# Side-chain changes in a minibinder against ribosomal protein uL11

The site on the target, large ribosomal subunit protein uL11B/uL11C from Bacillus cereus, posed a problem of mixed chemistry. Its helices and loops presented prolines, glycines and methionines beside asparagines and a lysine, so a binder had to cover nonpolar surface while accommodating polar and charged groups.

Target sequence: MAKKVLKVVKIQLPAGKANPAPPVGTVLGPTGVNIMMVCKEYNALTQGQAGMIIPAEITIYEDRSFSMKIKTAPVAELLKREAGISKGSGEPNKSKIGSITEEKLREIAEYKFPDMNAASVEAAMRTIEGTARSMGITVQK

Starting binder sequence: MSLKEIAEKIAKIVEESEDIFEYEEELLRLQKEFIEIVENGDYKDEWTIGLYWFIKSFYNALKNGEKDVNDKDDREIYLDNLRKWLARQ

Backbone model:
């Protein structure tokens, strides 16, 4: 017997840093879900990904239970981390933003592949390379 | 009681008790009072509304006998949220 979905909530938080403080409690409170349990599940699922902003999709059912699906970090976040850029996120772009190797690009593509609509890892690499170039990140082959 | 006084009493019980359920009746009363004051008022402050939803979730968990409320990690989160709100008052 399938539970009826009451609401789907999407949140994006630093890994391991979910807590009932705003905005999490304010978004979840009206749904009647146990806010602490949602936070604990998010933190458990994102354990080991510290330093990343991890999107989560929370499905809340009529009986106030929930399920959660975390996603991989956004492509732009991954590219910044691999290129070494976001440490000075307030700095002007006086030089090129950075570069990554093709090997690192493939690693990102393999990590993101489950979350992408790409037919292959190679296709995912092309998409991610396009994002990198639009950000000013060059790919070294 | 004021919202501040209620939050202070709740925080004291959560901090000092070995077993929250020994203070269940008092906690439920304090939580219900906080909830009623906010619901009958016209509060728009994000932090007060956030604490209201959190206290309401805590009230329901305690009332339903959910043992997780006694976990050390949960109690620290309860205290942290109460103290952050109190520091803004």
């Amino acid at each position: 017997m399938a539970k009826k979905v009451l609401k789907v909530v999407k949140i994006q938080l630093p890994a391991g840093k979910a807590n009932p403080a705003p905005p999490v409690g304010t978004v979840l409170g009206p749904t009647g879900v146990n806010i602490m349990m949602v936070c604990k599940e998010y933190n458990a699922l994102t354990q080991g990904q510290a330093g990343m902003i991890i999107p989560a999709e929370i499905t809340i059912y009529e009986d106030r239970s929930f399920s959660m699906k975390i996603k991989t970090a956004p492509v732009a976040e991954l590219l910044k981390r691999e290129a070494g850029i976001s440490k000075g996120s307030g700095e002007p772009n006086k030089s090129k933003i950075g570069s990554i190797t093709e090997e690192k690009l493939r690693e990102i593509a393999e990590y993101k592949f489950p979350d992408m609509n790409a037919a292959s890892v190679e296709a995912a690499m092309r998409t991610i390379e396009g994002t990198a170039r639009s950000m000013g990140i060059t790919v070294q082959k | 009681m004021s919202l501040k006084e209620i939050a202070e009493k709740i925080a004291k019980i959560v901090e000092e008790s070995e077993d929250i359920f020994e203070y269940e009746e008092e906690l439920l009363r304090l939580q219900k009072e906080f909830i009623e004051i906010v619901e009958n008022g016209d509060y728009k402050d994000e932090w007060t509304i956030g604490l209201y939803w959190f206290i309401k979730s805590f009230y329901n968990a305690l009332k339903n006998g959910e043992k997780d409320v006694n976990d050390k990690d949960d109690r620290e989160i309860y205290l942290d949220n109460l103290r952050k709100w109190l520091a803004r008052q």

In the starting design, binder helix 3 lay against target P20, P22, G29, P30, I35 and M36. The following loop reached target N34 and K40, and helix 4 met target P20, A21, M36 and K40. All structures were predicted, and every outcome came from comparing computed interface scores rather than from measurement. Each candidate was made from the current lead, the best design up to that point.

## Candidate 1: A61->M

The change A61->M, in binder helix 3, underperformed the starting design in silico. Alanine had only grazed target N34, and the methionine variant could not be placed reliably, so no contacts were available to explain the loss. Alanine was kept.

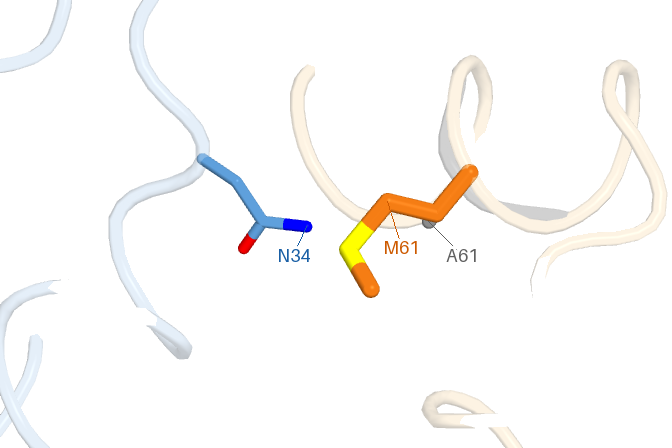
A61->M near target N34, with the variant laid onto the earlier design's pose, the old side chain in gray, the new one in orange and the target residue in blue. These views use one predicted model apiece and draw its polar contacts as dashes; some don't hold up in repeat predictions, and the text doesn't count them.

## Candidate 2: D74->P

In helix 4, D74->P scored about level with the current lead and was not adopted. Proline preserved the aspartate's contacts with target M36 and K40 but gave up its salt bridge to K40. Binder N81 also lost a hydrogen bond, while helix 3 gained contacts with target A21, T26 and I35, which may have offset these losses.

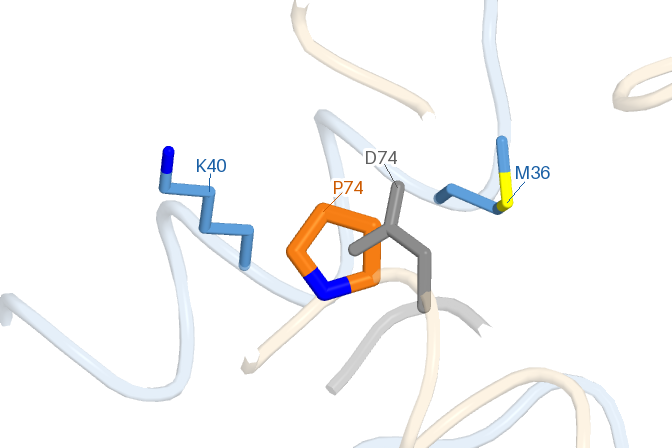
D74->P beside target M36 and K40.

## Candidate 3: N81->Q

N81->Q, in helix 4, was expected to leave affinity about the same. The longer amide still touched target P20 and hydrogen-bonded to the backbone of target A21. Added packing against A21 brought no evident benefit, and asparagine stayed.

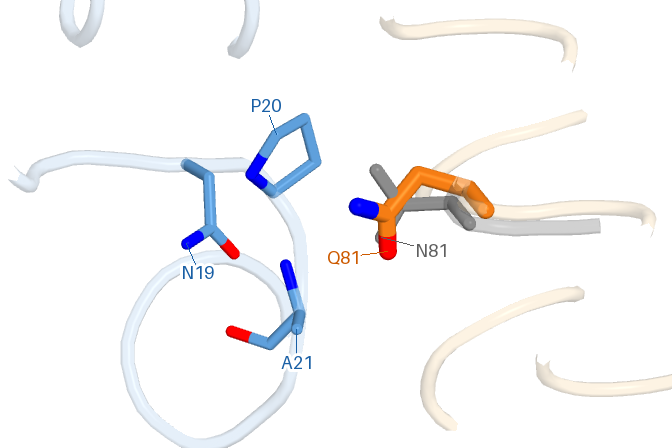
N81->Q with target N19, P20 and A21.

## Candidate 4: E66->L

The loop change E66->L made little difference to the score and was set aside. Glutamate had hydrogen-bonded to target N34, whereas leucine only brushed it, suggesting that this bond contributed little.

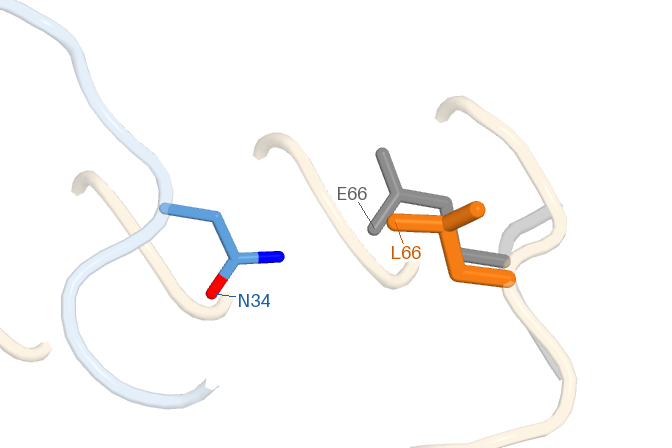
E66->L near target N34.

## Candidate 5: A61->S

By the score, A61->S in helix 3 was inferior to the current lead. Serine added just a hydroxyl to a side chain at the fringe of target N34, yet the model found no dependable arrangement for the complex. The cause remained unclear, and the change was dropped.

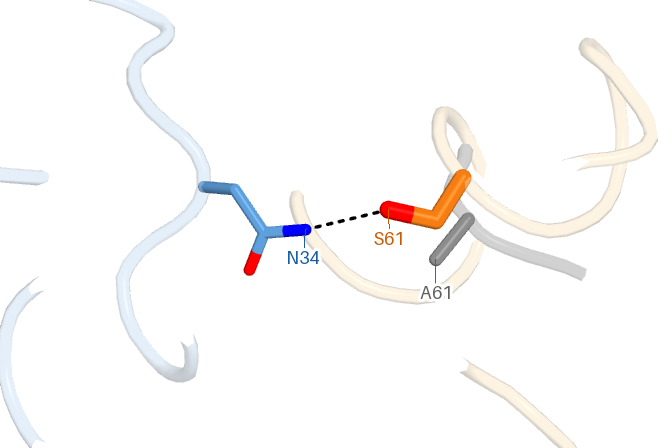
A61->S near target N34.

## Candidate 6: D74->V

D74->V, in helix 4, outperformed the starting design in silico by a wide margin and became the current lead. Valine stayed against target M36 but lost the aspartate's contact and salt bridge with target K40. Binder W47 gained contacts with target P20 and A21, and binder W53 with target G25. Meanwhile, binder E66 and N81 lost their hydrogen bonds to the target, and binder I77 left target P20.

A branched nonpolar side chain plausibly suited the methionine better than a carboxylate did. Removing the charge was probably not the whole explanation, since proline had done so without benefit.

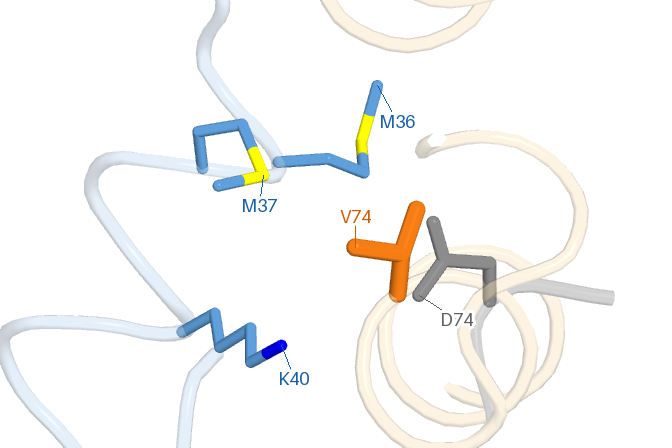
D74->V with target M36, M37 and K40.

## Candidate 7: F54->G

F54->G, in helix 3, was expected to enhance affinity greatly and was carried forward with V74. Phenylalanine had lain against target P20, V24, G25, I35, M36 and C39, while glycine scarcely reached P20 and M36. Binder W47 and K84 also lost contact with target P20. In exchange, target N19 gained packing from binder I77 and a hydrogen bond from binder D80.

Removing a well-packed ring is usually costly, and glycine tends to destabilize helices. Here the ring may have acted as a wedge, whose removal let helix 4 settle against the target loop bearing N19.

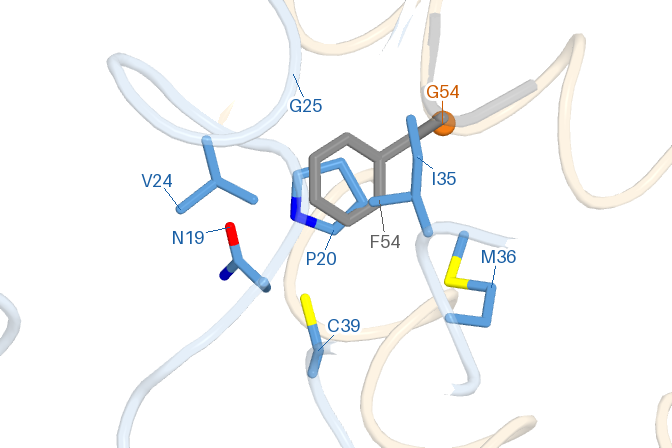
F54->G with target N19, P20, V24, G25, I35, M36 and C39.

## Candidate 8: N81->Q

With G54 and V74 present, N81->Q in helix 4 underperformed badly in silico and was rejected. Asparagine now rested against target N19 and P20, but glutamine retained only P20. A restored hydrogen bond from binder E66 to target N34 did not compensate. The same change had been neutral earlier, which suggested that the fit against N19 had since become important.

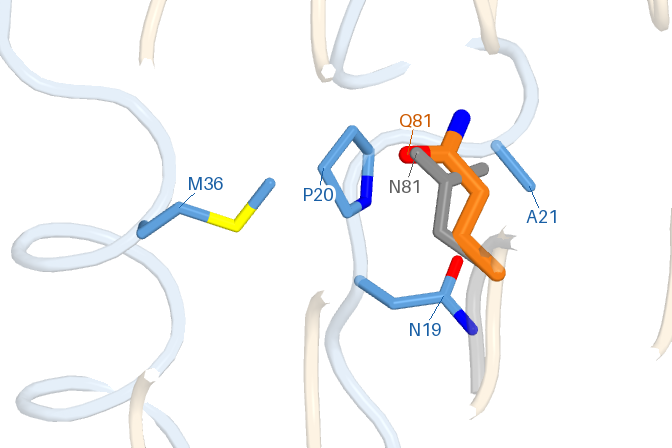
N81->Q with target N19, P20, A21 and M36.

## Candidate 9: I77->W

The helix 4 change I77->W was far inferior by the score and was discarded. Isoleucine had nestled among target N19, M36, C39 and K40. The indole may have been too large for that space, although the variant yielded no trustworthy structure to confirm it.

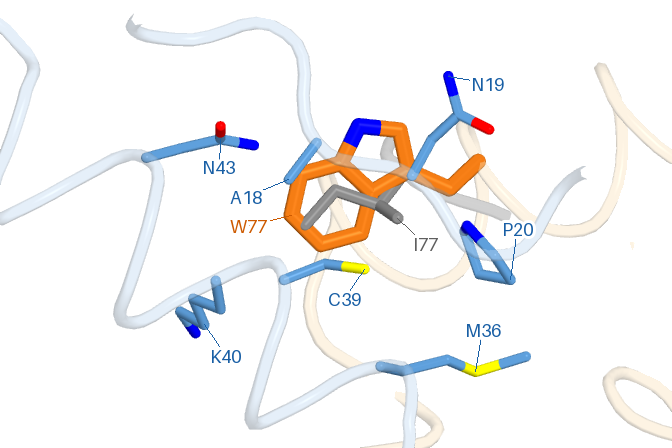
I77->W among target residues including N19, M36, C39 and K40.

## Candidate 10: E66->K

Reversing a loop charge with E66->K left predicted affinity essentially unchanged. Glutamate by now only skimmed target N34, and lysine made no consistent contact with the target. As with leucine, the position appeared peripheral, and glutamate remained.

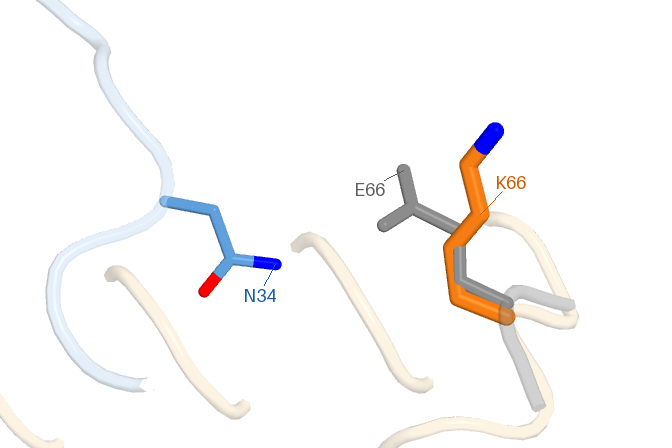
E66->K near target N34.

## Candidate 11: I77->G

A large reduction in affinity was expected from I77->G in helix 4. Of the isoleucine's contacts with target N19, M36, C39 and K40, only a faint one with M36 survived. Binder W47 also lost target A21, binder Y78 lost target M36, and binder D68 lost its hydrogen bond to target N34. Together with the tryptophan result, this implied a need for intermediate bulk, and isoleucine was retained.

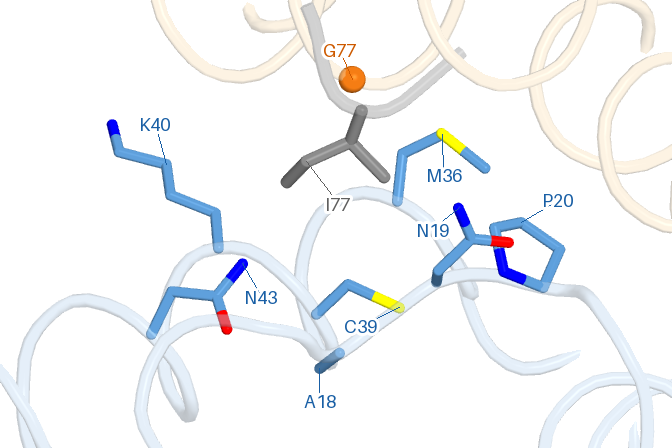
I77->G among target residues including N19, M36, C39 and K40.

## Candidate 12: A61->M

With G54 and V74 present, A61->M in helix 3 was superior by the score and entered the current lead. Where alanine had hardly reached target N34, methionine lay against both N34 and M36. Binder S57 traded its packing against target I35 for hydrogen bonds to N34 and the backbone of M36. Binder D68 lost its hydrogen bond to N34, and binder I77 its contact with M36.

This change had underperformed in the starting design. The intervening changes may have seated the binder so that a long, flexible side chain could fit, but no variant showed which of them mattered.

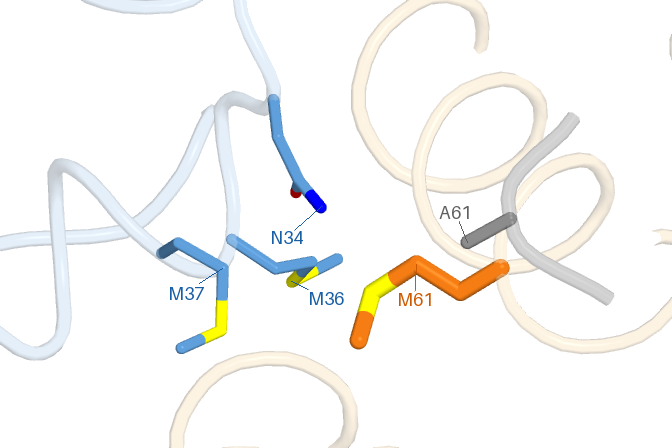
A61->M with target N34, M36 and M37.

## Candidate 13: W53->Y

W53->Y, in helix 3, roughly matched the current lead in silico and was not taken up. Tyrosine covered target G25, G29 and P30 as tryptophan had, and also reached I35, while target M36 exchanged binder V74 for I77 as a partner. Either flat ring seemed to suit this glycine-rich helix face.

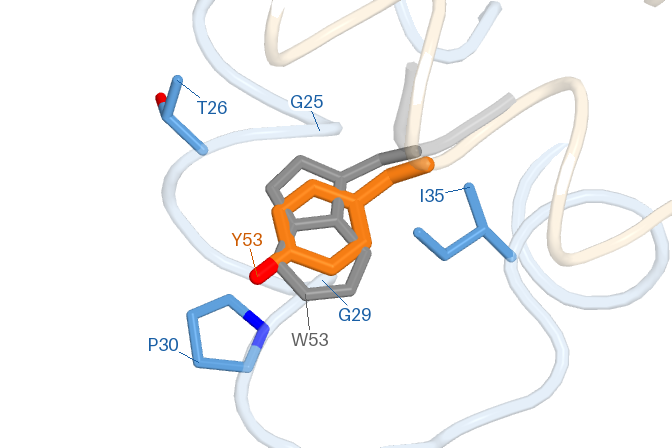
W53->Y with target G25, T26, G29, P30 and I35.

## Candidate 14: W47->Y

No appreciable shift in affinity was predicted for W47->Y in helix 3. The smaller ring lost target A21 but held target P22, suggesting that the contact between aromatic ring and proline was the more useful one. Tryptophan was left in place.

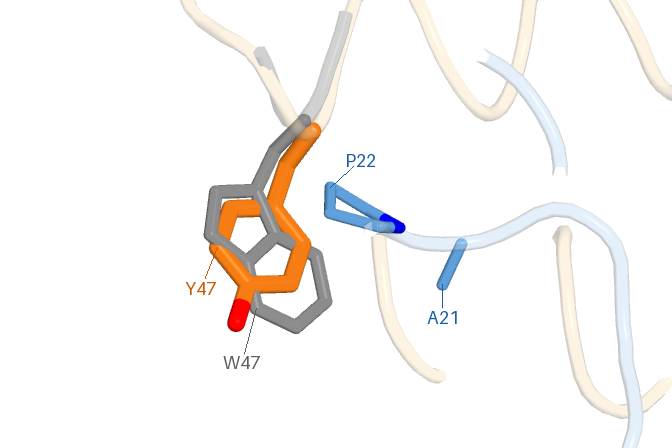
W47->Y beside target A21 and P22.

## Candidate 15: D71->E

The loop change D71->E was comparable to the current lead by the score, so aspartate stayed. Glutamate no longer packed against target K40 but preserved the salt bridge, which apparently tolerated either acid. Elsewhere, binder M61 reached target M37, and binder I77 replaced V74 against target M36.

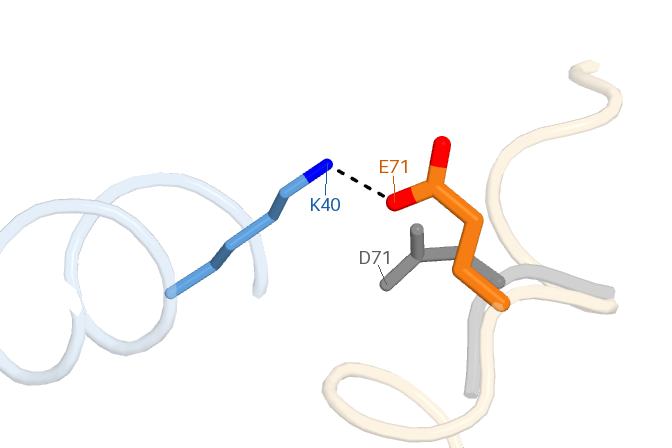
D71->E beside target K40.

## Candidate 16: M61->V

M61->V, in helix 3, was expected to reduce affinity and was not kept. Valine touched target N34 but fell short of M36. Binder I77 regained target M36, and binder S57 returned to target I35, losing its hydrogen bonds to N34 and the M36 backbone. The resemblance to the earlier alanine arrangement suggested that methionine's reach supported those bonds in this background.

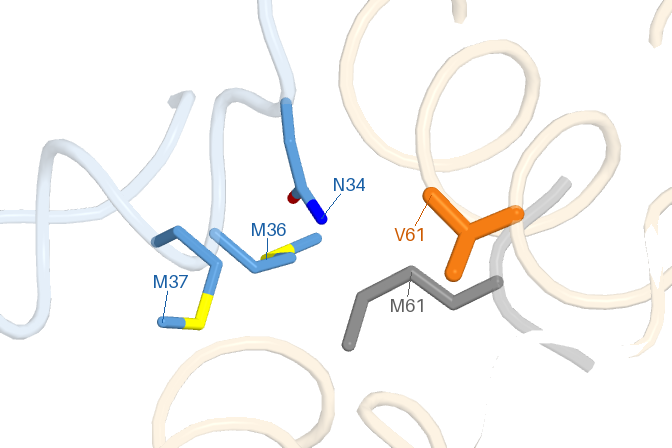
M61->V with target N34, M36 and M37.

## Candidate 17: N81->F

In helix 4, N81->F underperformed the current lead in silico and was dropped. Phenylalanine maintained contact with target N19 and P20 and added A21, but neighboring binder D80 lost its hydrogen bond to N19. Like glutamine in candidate 8, a larger side chain appeared to disturb the fit around that residue.

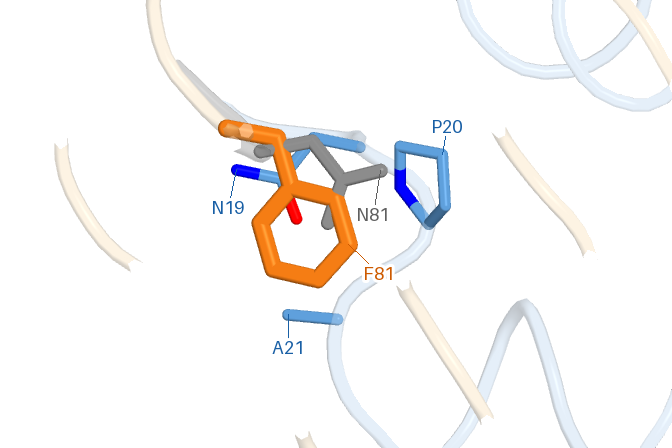
N81->F with target N19, P20 and A21.

## Candidate 18: D71->P

D71->P, in the loop, proved inferior by the score and was rejected. Aspartate had formed a salt bridge with target K40, whereas proline had no lasting target contact. Binder D73 took over the bridge, V69 replaced D68 against target M37, and binder W53 reached target I35, but binder S57 lost its hydrogen bond to the I35 backbone. The cost may have reflected the missing acid, proline's constraint on the loop, or both.

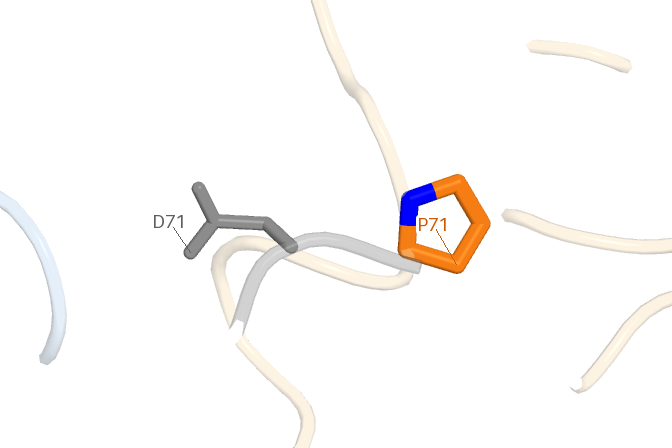
D71->P, with the old binder laid onto the new pose and no target residue close enough to be drawn.

## The design carrying F54->G, A61->M and D74->V

Candidate 12 was the best design overall. It far outperformed the starting design in silico, and its interface was predicted with confidence.

Final binder sequence: MSLKEIAEKIAKIVEESEDIFEYEEELLRLQKEFIEIVENGDYKDEWTIGLYWGIKSFYNMLKNGEKDVNDKDVREIYLDNLRKWLARQ

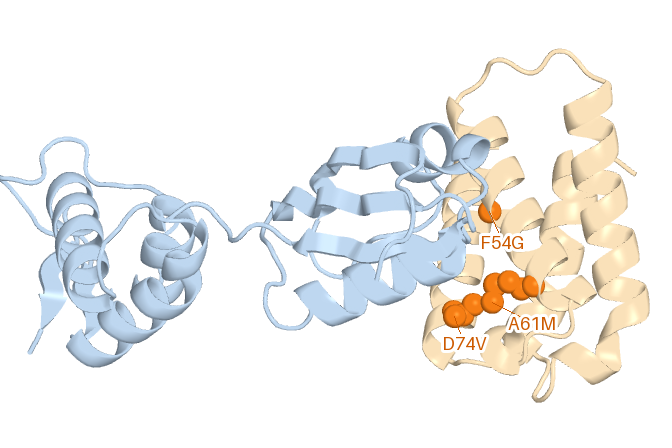
The whole final complex, with the target in pale blue, the binder in pale orange and the side chains that differ from the start as orange spheres.

## What the predictions favored for this target

On binder helix 3, the predictions favored aromatic rings at position 47, against target P22, and position 53, across target G25, G29 and P30, with tryptophan and tyrosine serving about equally. Glycine was strongly preferred to phenylalanine at binder position 54. Binder S57 supplied hydrogen bonds to target N34 and the backbone of I35 and M36. Nearby, methionine was preferred to alanine or valine at position 61, though its advantage appeared only with G54 and V74 present.

On helix 4, the favored pattern was valine at position 74 against target M36, a medium-sized aliphatic side chain at 77 against target N19, C39 and K40, and compact polar residues at 80 and 81 around target N19. In the binder loop, either acid at position 71 suited target K40, while position 66 accepted acidic, basic or nonpolar side chains.

The predictions argued against tryptophan or glycine at binder position 77, proline at 71 and, once target N19 was engaged, larger side chains at 81. Overall, they favored side chains sized to let both helices settle onto the target, even at the cost of an individual salt bridge or a well-packed ring.